Interviewer: The target is an IS200/IS605 family transposase from Planctomycetota: MYLLTLRRIFTVPQSLAQLYIHLVFTTNQRTPFLADAAFRNHTHRYLAGVCKNQGSPAISIGGTEDHVHTLLRLGKTSSISELVRELKRDSSKWIKEENPQLEHFHWQQGYGAFSISPSHVNAIKSYISTQEEHHRKESFQDEFRRLCTKYGVELDERYAWD

The starting minibinder is: MTEAEAMERAFDEVLRAIGEKARSDFIAALLVFDRSGRATGYLSPDGSSPGEMHRFDDGEEFLAKARELLDR

The two are predicted to dock like this:
């Protein structure tokens, strides 16, 4: 008991005004606009460029045909709401220009943003890197429930889906 | 300003406060939108305990509680 208490006291919090965000957002009505893997990967690289240009570099971006997970280091002067707005606006325009068959593409309004302890960054990176495997065996709704459970968020099923 | 916009602004301020006090290992903040566009904020005072989440539908209460926890 004393040794556990002393180790907790000796564990300095991250000294480090570094704020990590796990960001999740979906295509409108979860339409599988990003079904093509090559284009999906190109879209993820584009999103990473937007994050970098906004001073909040992405550590990992993943997802499937209908949603995106981004782990990013939020810039000290950055607003997550403004970053999400830029991500959605710029990528929607770029997607339509790069793939005219997606002329009706748009993101769903809203997002999930979760502050991440620096000690959990690698776990979230691993989670993001396995997104395609998770979706082959699990619906987005079930994934979102597990994510909410992991973060201790009560999900109101009456308002969560559609 | 809508309630959702107020919640987003509160969330930005909560994140800024957590970062400025280097408390990201002790306090987690979450923002989630439902399909109707309503925003809900969450605070975990232990940073990772799922049973200790405080839920907020009001931005002023969200930010006020975050500041209280950061001042402990």
């Amino acid at each position: 008991m004393y040794l556990l208490t002393l180790r907790r006291i000796f564990t300095v919090p991250q000294s480090l005004a570094q704020l990590y965000i796990h960001l999740v957002f979906t295509t409108n009505q979860r339409t599988p606009f990003l079904a093509d893997a090559a284009f999906r990967n190109h879209t993820h690289r584009y999103l990473a460029g937007v994050c970098k240009n906004q001073g909040s570099p992405a550590i990992s971006i993943g997802g499937t045909e209908d949603h995106v997970h981004t782990l990013l280091r939020l810039g000290k002067t950055s607003s997550i709401s403004e970053l999400v707005r830029e991500l959605k606006r710029d990528s929607s325009k770029w997607i339509k220009e790069e793939n005219p068959q997606l002329e009706h593409f748009h993101w769903q309004q809203g997002y999930g943003a979760f502050s991440i302890s620096p000690s959990h960054v690698n776990a979230i990176k691993s989670y993001i890197s396995t997104q395609e495997e998770h979706h082959r065996k699990e619906s987005f709704q079930d994934e979102f429930r597990r994510l909410c459970t992991k973060y201790g968020v009560e999900l109101d099923e009456r308002y969560a889906w559609d | 300003m809508t309630e959702a916009e107020a919640m987003e602004r509160a969330f930005d301020e909560v994140l800024r406060a957590i970062g400025e006090k280097a408390r990201s290992d002790f306090i987690a903040a979450l923002l989630v939108f439902d399909r109707s566009g309503r925003a809900t904020g969450y605070l975990s005072p232990d940073g990772s305990s799922p049973g200790e989440m405080h839920r907020f539908d009001d931005g002023e209460e969200f930010l006020a509680k975050a500041r209280e926890l950061l001042d402990r």

Where do they meet?

Designer: The binder's first strand pairs with target residues Tyr111 to Ser115. Its first helix lies against the target's Ile21, Ile80 and Ser81, and other residues reach the target's tail, Tyr151 to Asp162. All structures and outcomes here are a model's predictions, plausible but untested by experiment.

Interviewer: The first step mutates the binder with L15F and Y42L. Leu15 rests on target Ile21 and Ile80, while Tyr42 touches target Val153 and hydrogen-bonds to Glu154's backbone.

Designer: Predicted binding is greatly reduced. The nonpolar contacts persist, but the Glu154 bond goes, and the binder shifts, losing strand bonds to target Ala113 and Ser115. Either mutation could be responsible.

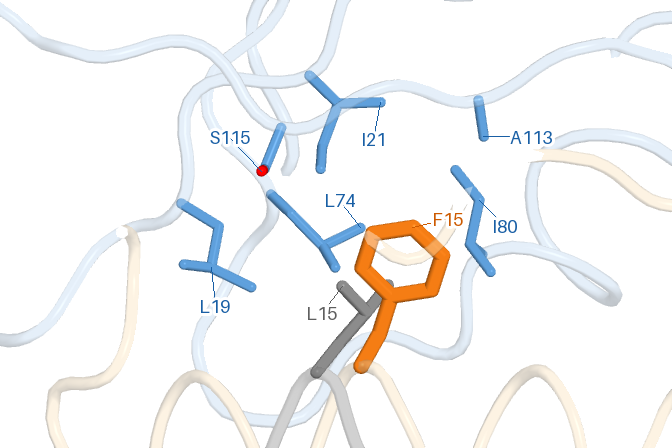
L15F near target Ile21 and Ile80, with the old side chain gray, the new one orange and target residues blue. The close-ups each come from a single predicted structure, whose polar contacts are dashed; the text goes by what most predictions agree on, which may be fewer bonds.

Interviewer: What about D25S with R38F? Asp25 hydrogen-bonds to target Ser117, and Arg38 grazes target Tyr159.

Designer: The modelled interaction gets weaker. The binder moves, and neither replacement holds a contact. Serine may be too short to reach Ser117.

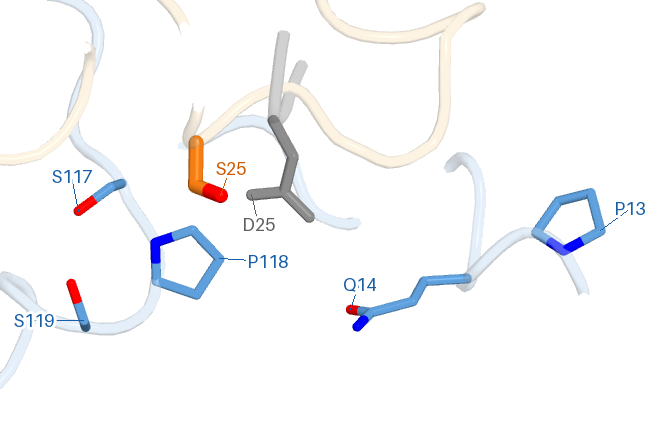
D25S near target Ser117 and Pro118.

Interviewer: Next are D12E and D34E. Asp12 hydrogen-bonds to target Ser79, Ser81 and Ile80's backbone, and Asp34 touches target Tyr159.

Designer: Predicted binding is essentially unchanged, so we keep the starting design. Glu12 preserves those bonds, probably because it offers the same carboxylate, and Glu34 meets target Ala160 instead.

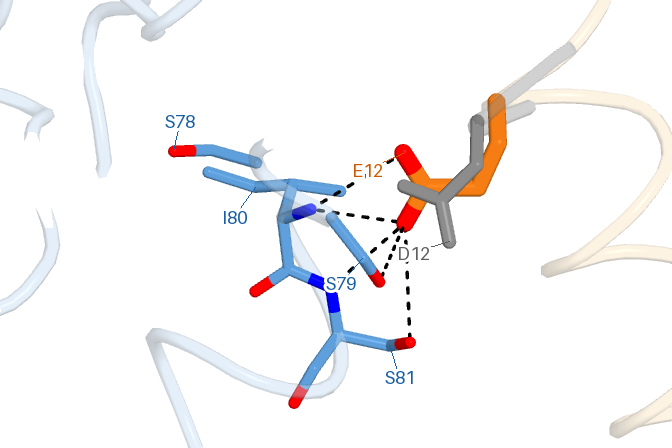
D12E beside target Ser79, Ile80 and Ser81.

Interviewer: And E8D with R35E? Glu8 touches target Ser81 and bonds to Tyr111. Arg35 bonds to the backbone of target Arg158, Tyr159 and Trp161.

Designer: This is expected to be a far weaker binder, with no reliable placement. Glutamate cannot donate arginine's hydrogen bonds and may repel target Asp162, while the shorter Asp8 might miss Tyr111.

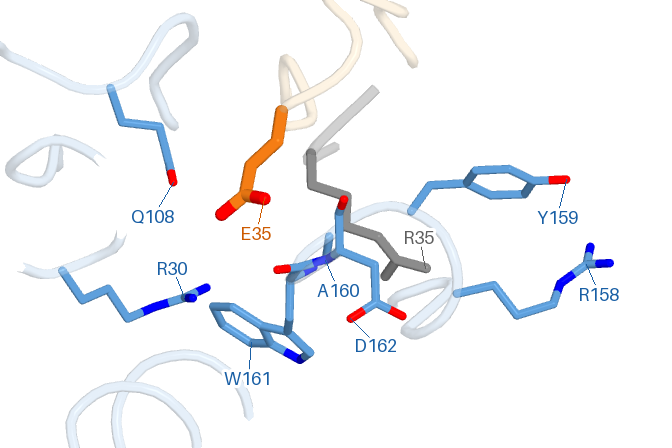
R35E by target residues Arg158 to Asp162.

Interviewer: Now L31I and R38H. Leu31 leans on target Tyr111 and pairs with Ala113's backbone, while Arg38 skims target Tyr159.

Designer: The pair is predicted to boost binding, making this the best design so far. Ile31 keeps the pairing and now rests against Ala113, while His38 has no lasting contact. Isoleucine's branched shape favors strands, which may help, though neither mutation is tested alone.

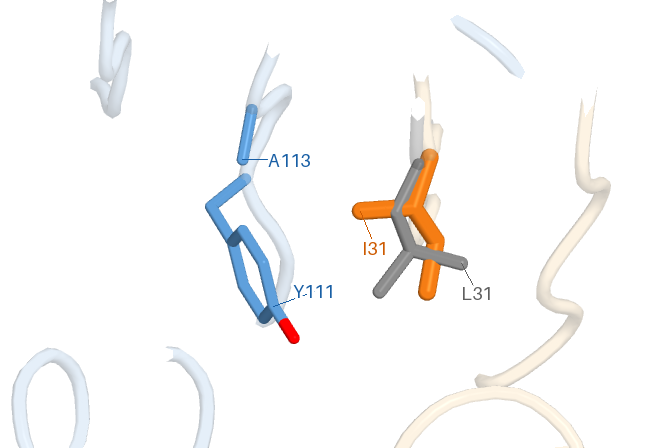
L31I with target Tyr111 and Ala113.

Interviewer: On that design, what do L30I and F33N do? Leu30 touches target Phe114 and Val153. Phe33 lies along target Gln109 to Tyr111, pairing with Tyr111's backbone.

Designer: Predicted binding is improved, and both carry forward. The strand slips by one residue: the binder's Ala28 replaces Ala29 opposite target Ser115, and Ile30 replaces Ile31 opposite target Ala113. Asn33 bonds to target Tyr159's backbone. The new alignment may fit better overall.

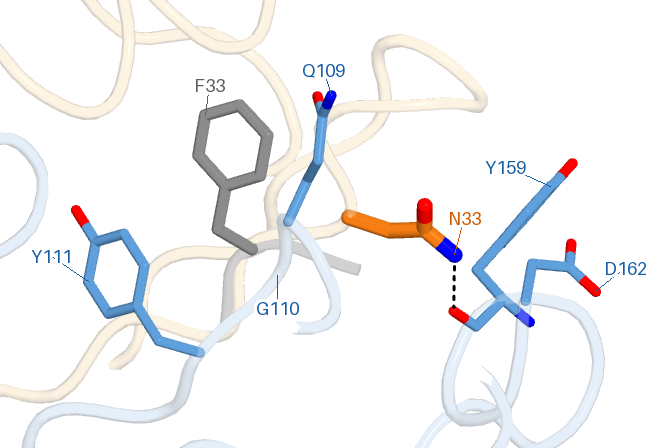
F33N among target Gln109, Tyr111 and Tyr159.

Interviewer: Then S36H and R55K? Ser36 brushes target Tyr159. Arg55 forms a salt bridge with target Asp156, close to the like-charged Arg158.

Designer: The modelled interaction holds about steady, and neither is kept. His36 settles against Tyr159, while Lys55 only grazes target Glu154 and Asp156. Gains and losses may cancel.

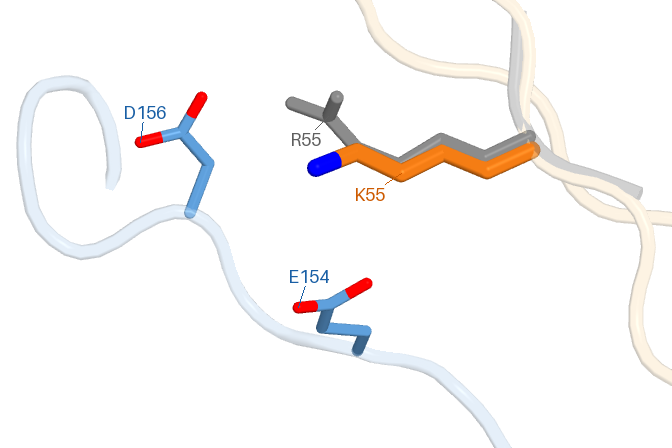
R55K near target Glu154 and Asp156.

Interviewer: Take L15E with N33Q. Leu15 now contacts target Ile21 and Leu74, and Asn33 has its bond to target Tyr159.

Designer: They are predicted to diminish binding sharply, leaving no dependable arrangement. Burying a carboxylate among nonpolar residues is probably costly, and glutamine's extra length may spoil the bond.

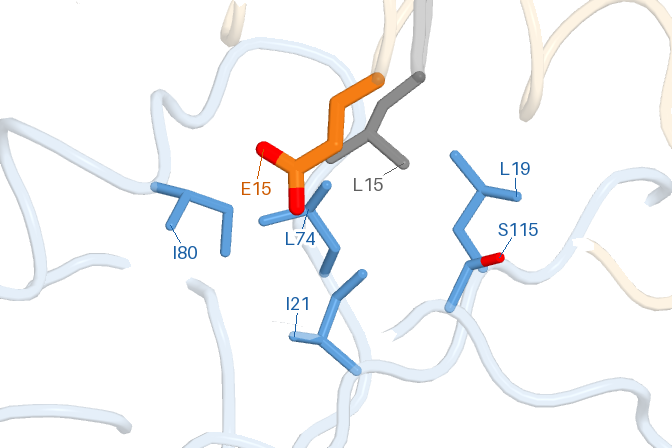
L15E, laid onto the earlier design's pose, near target Ile21 and Leu74.

Interviewer: How about F11R and I30Q? Phe11 sits on target Ile80 and Ala113, and Ile30 pairs with Ala113's backbone.

Designer: Predicted binding drops steeply, and the model cannot place the binder with confidence. Arginine likely suits that nonpolar patch poorly, and glutamine may support the strand less well.

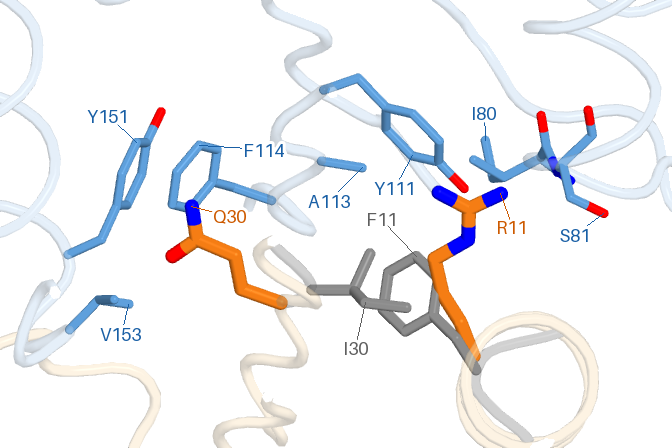
I30Q and F11R, laid onto the earlier design's pose, near target Ile80, Tyr111 and Ala113.

Interviewer: Suppose we make L15K and I27L. Leu15 touches target Ile21 and Leu74, while Ile27 just reaches target Ser115 and Ser117.

Designer: We expect a weaker binder. Lys15 adds target Leu19 to its neighbors, and Leu27 meets target Tyr151. Lysine's carbon chain can pack there, but its charge is probably unwelcome.

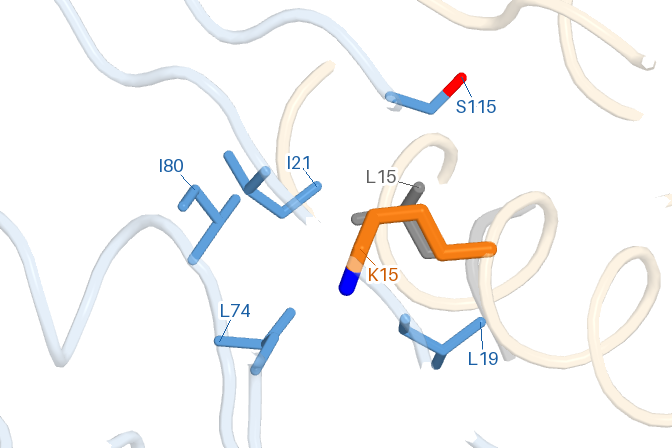
L15K among target Leu19, Ile21 and Leu74.

Interviewer: What of A22Q and R35Y? Ala22 hardly meets target Ala17, and Arg35 now lies against target Asp162, bonding to its backbone.

Designer: Predicted binding stays much the same, so both are left behind. Gln22 rests on Ala17 and bonds to target Gln14's backbone, perhaps offsetting Tyr35, which makes only glancing contacts.

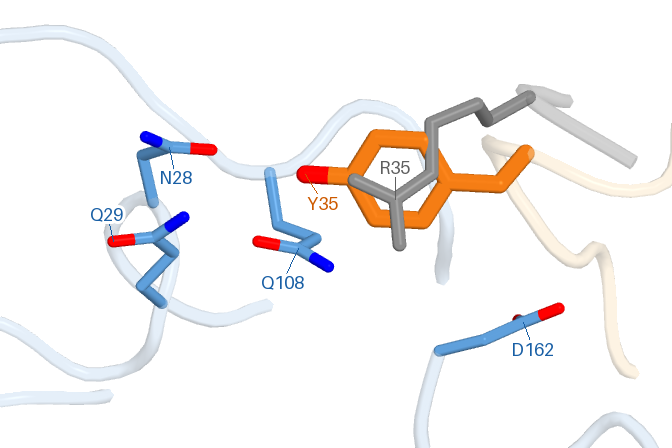
R35Y near target Asn28, Gln108 and Asp162.

Interviewer: And A29N alone, where alanine touches target Phe114?

Designer: The modelled interaction is about as strong, and alanine stays. Asn29 adds contact with target Val153 and a bond to Ser115's backbone, which may merely repay the cost of taking an amide out of water.

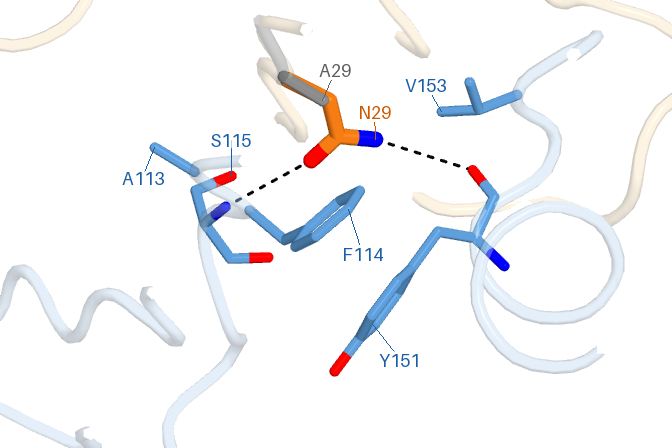
A29N beside target Phe114, Ser115 and Val153.

Interviewer: Consider L15W with I30Y, replacing the leucine on target Ile21 and Leu74 and the isoleucine paired with target Ala113.

Designer: The modelled interaction gets much weaker. Yet Trp15 touches more of the target, including Leu19, Tyr20 and Ile80, and Tyr30 keeps the pairing while bonding to target Tyr111. The contacts don't explain the loss, though crowding might.

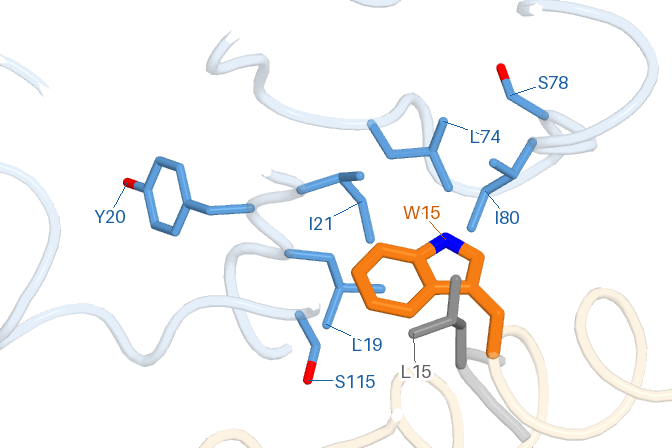
L15W amid target Leu19, Tyr20, Ile21, Leu74 and Ile80.

Interviewer: What does G47P do? That loop glycine has no stable contact with the target.

Designer: It is expected to give a stronger binder and becomes the best design so far. Pro47 only brushes target Lys150, but the binder's Ile27 now meets target Tyr151, and its Ser44 bonds to target Gly152's backbone. Proline may stiffen the loop and so position other residues.

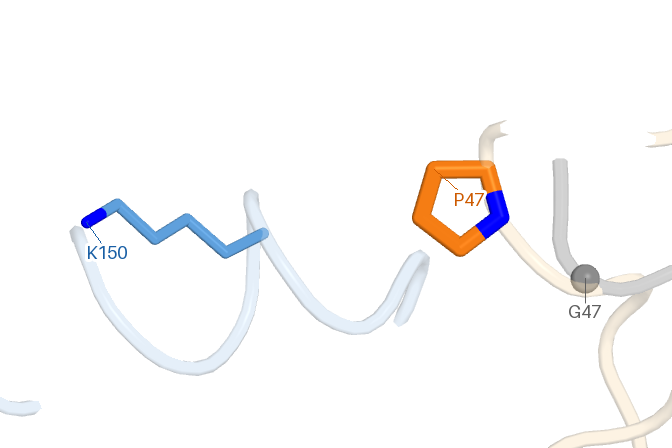
G47P near target Lys150, with the old binder laid onto the new pose.

Interviewer: From there, E8L and Y42F? Glu8 touches target Ser81 and bonds to Tyr111, while Tyr42 touches target Val153 and bonds to Glu154's backbone.

Designer: Predicted binding is reduced. Both replacements still touch the target, but neither side chain can hydrogen-bond, a likely cause. The binder's Ser44 also loses its bond.

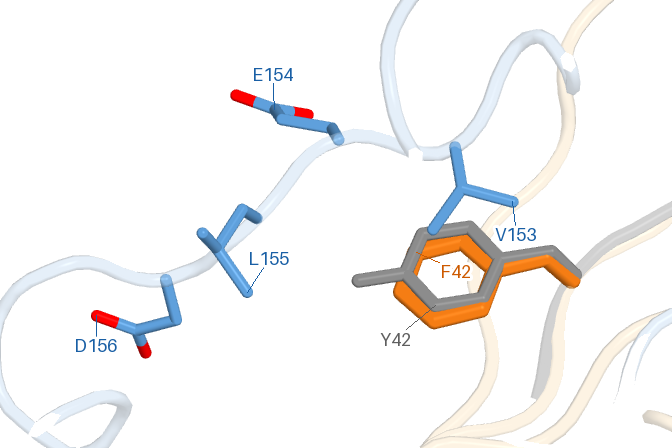
Y42F beside target Val153 and Glu154.

Interviewer: And L15F by itself, with Leu15 resting on target Ile21?

Designer: It is predicted to diminish binding. Phe15 also reaches target Leu19, Tyr20, Leu74 and Ser115, but the binder's Asn33 and Ser44 lose their bonds to target Asp162 and Gly152. The larger ring may nudge the binder away from the tail.

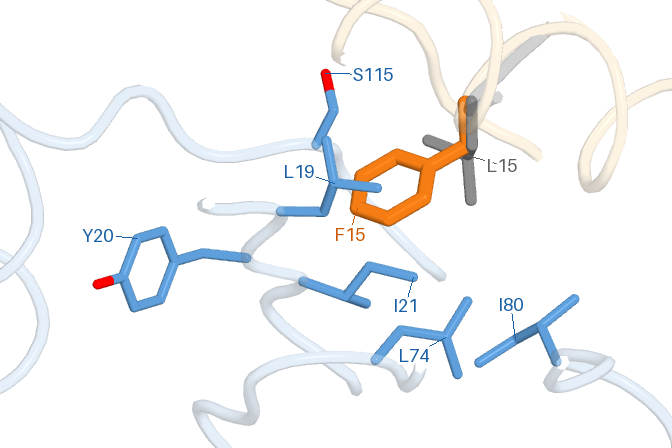
L15F among target Leu19, Tyr20, Ile21, Leu74 and Ser115.

Interviewer: Which design is best overall?

Designer: The one carrying L30I, L31I, F33N, R38H and G47P. It has a confidently modelled interface and far stronger predicted binding than the start: MTEAEAMERAFDEVLRAIGEKARSDFIAAIIVNDRSGHATGYLSPDPSSPGEMHRFDDGEEFLAKARELLDR

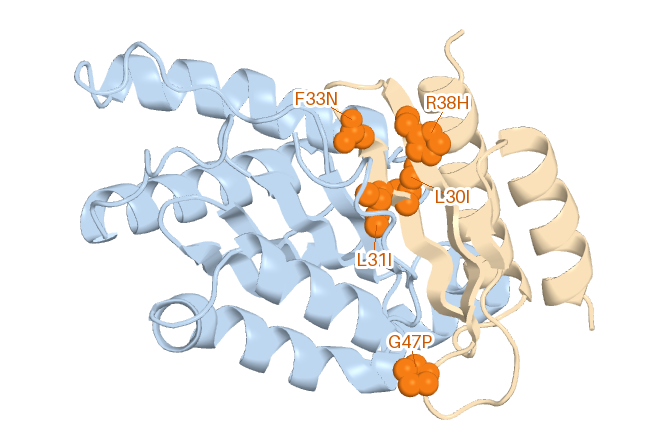
The final complex, target pale blue and binder pale orange, with side chains that differ from the start as orange spheres.

Interviewer: So what does this target want from a binder?

Designer: The predictions favor a strand whose Ala28, Ile30 and Val32 pair with target Ser115, Ala113 and Tyr111, with the binder's Ile31 against target Phe144. On the binder's helix, they favor Phe11 and the medium-sized Leu15 over the target's nonpolar Ile80 and Ile21, flanked by Glu8 bonding to target Tyr111 and an acid at position 12 bonding to target Ser79. The target's tail suits hydrogen-bond donors, here the binder's Asn33, Tyr42 and Ser44, helped by proline at position 47.

They disfavor an aromatic ring at binder position 15, however many contacts it adds. With less certainty, since these mutations come in pairs, they also argue against charge at 11 or 15, glutamine or tyrosine at 30, an acid at 35, and removing the hydrogen bonds at 8 and 42.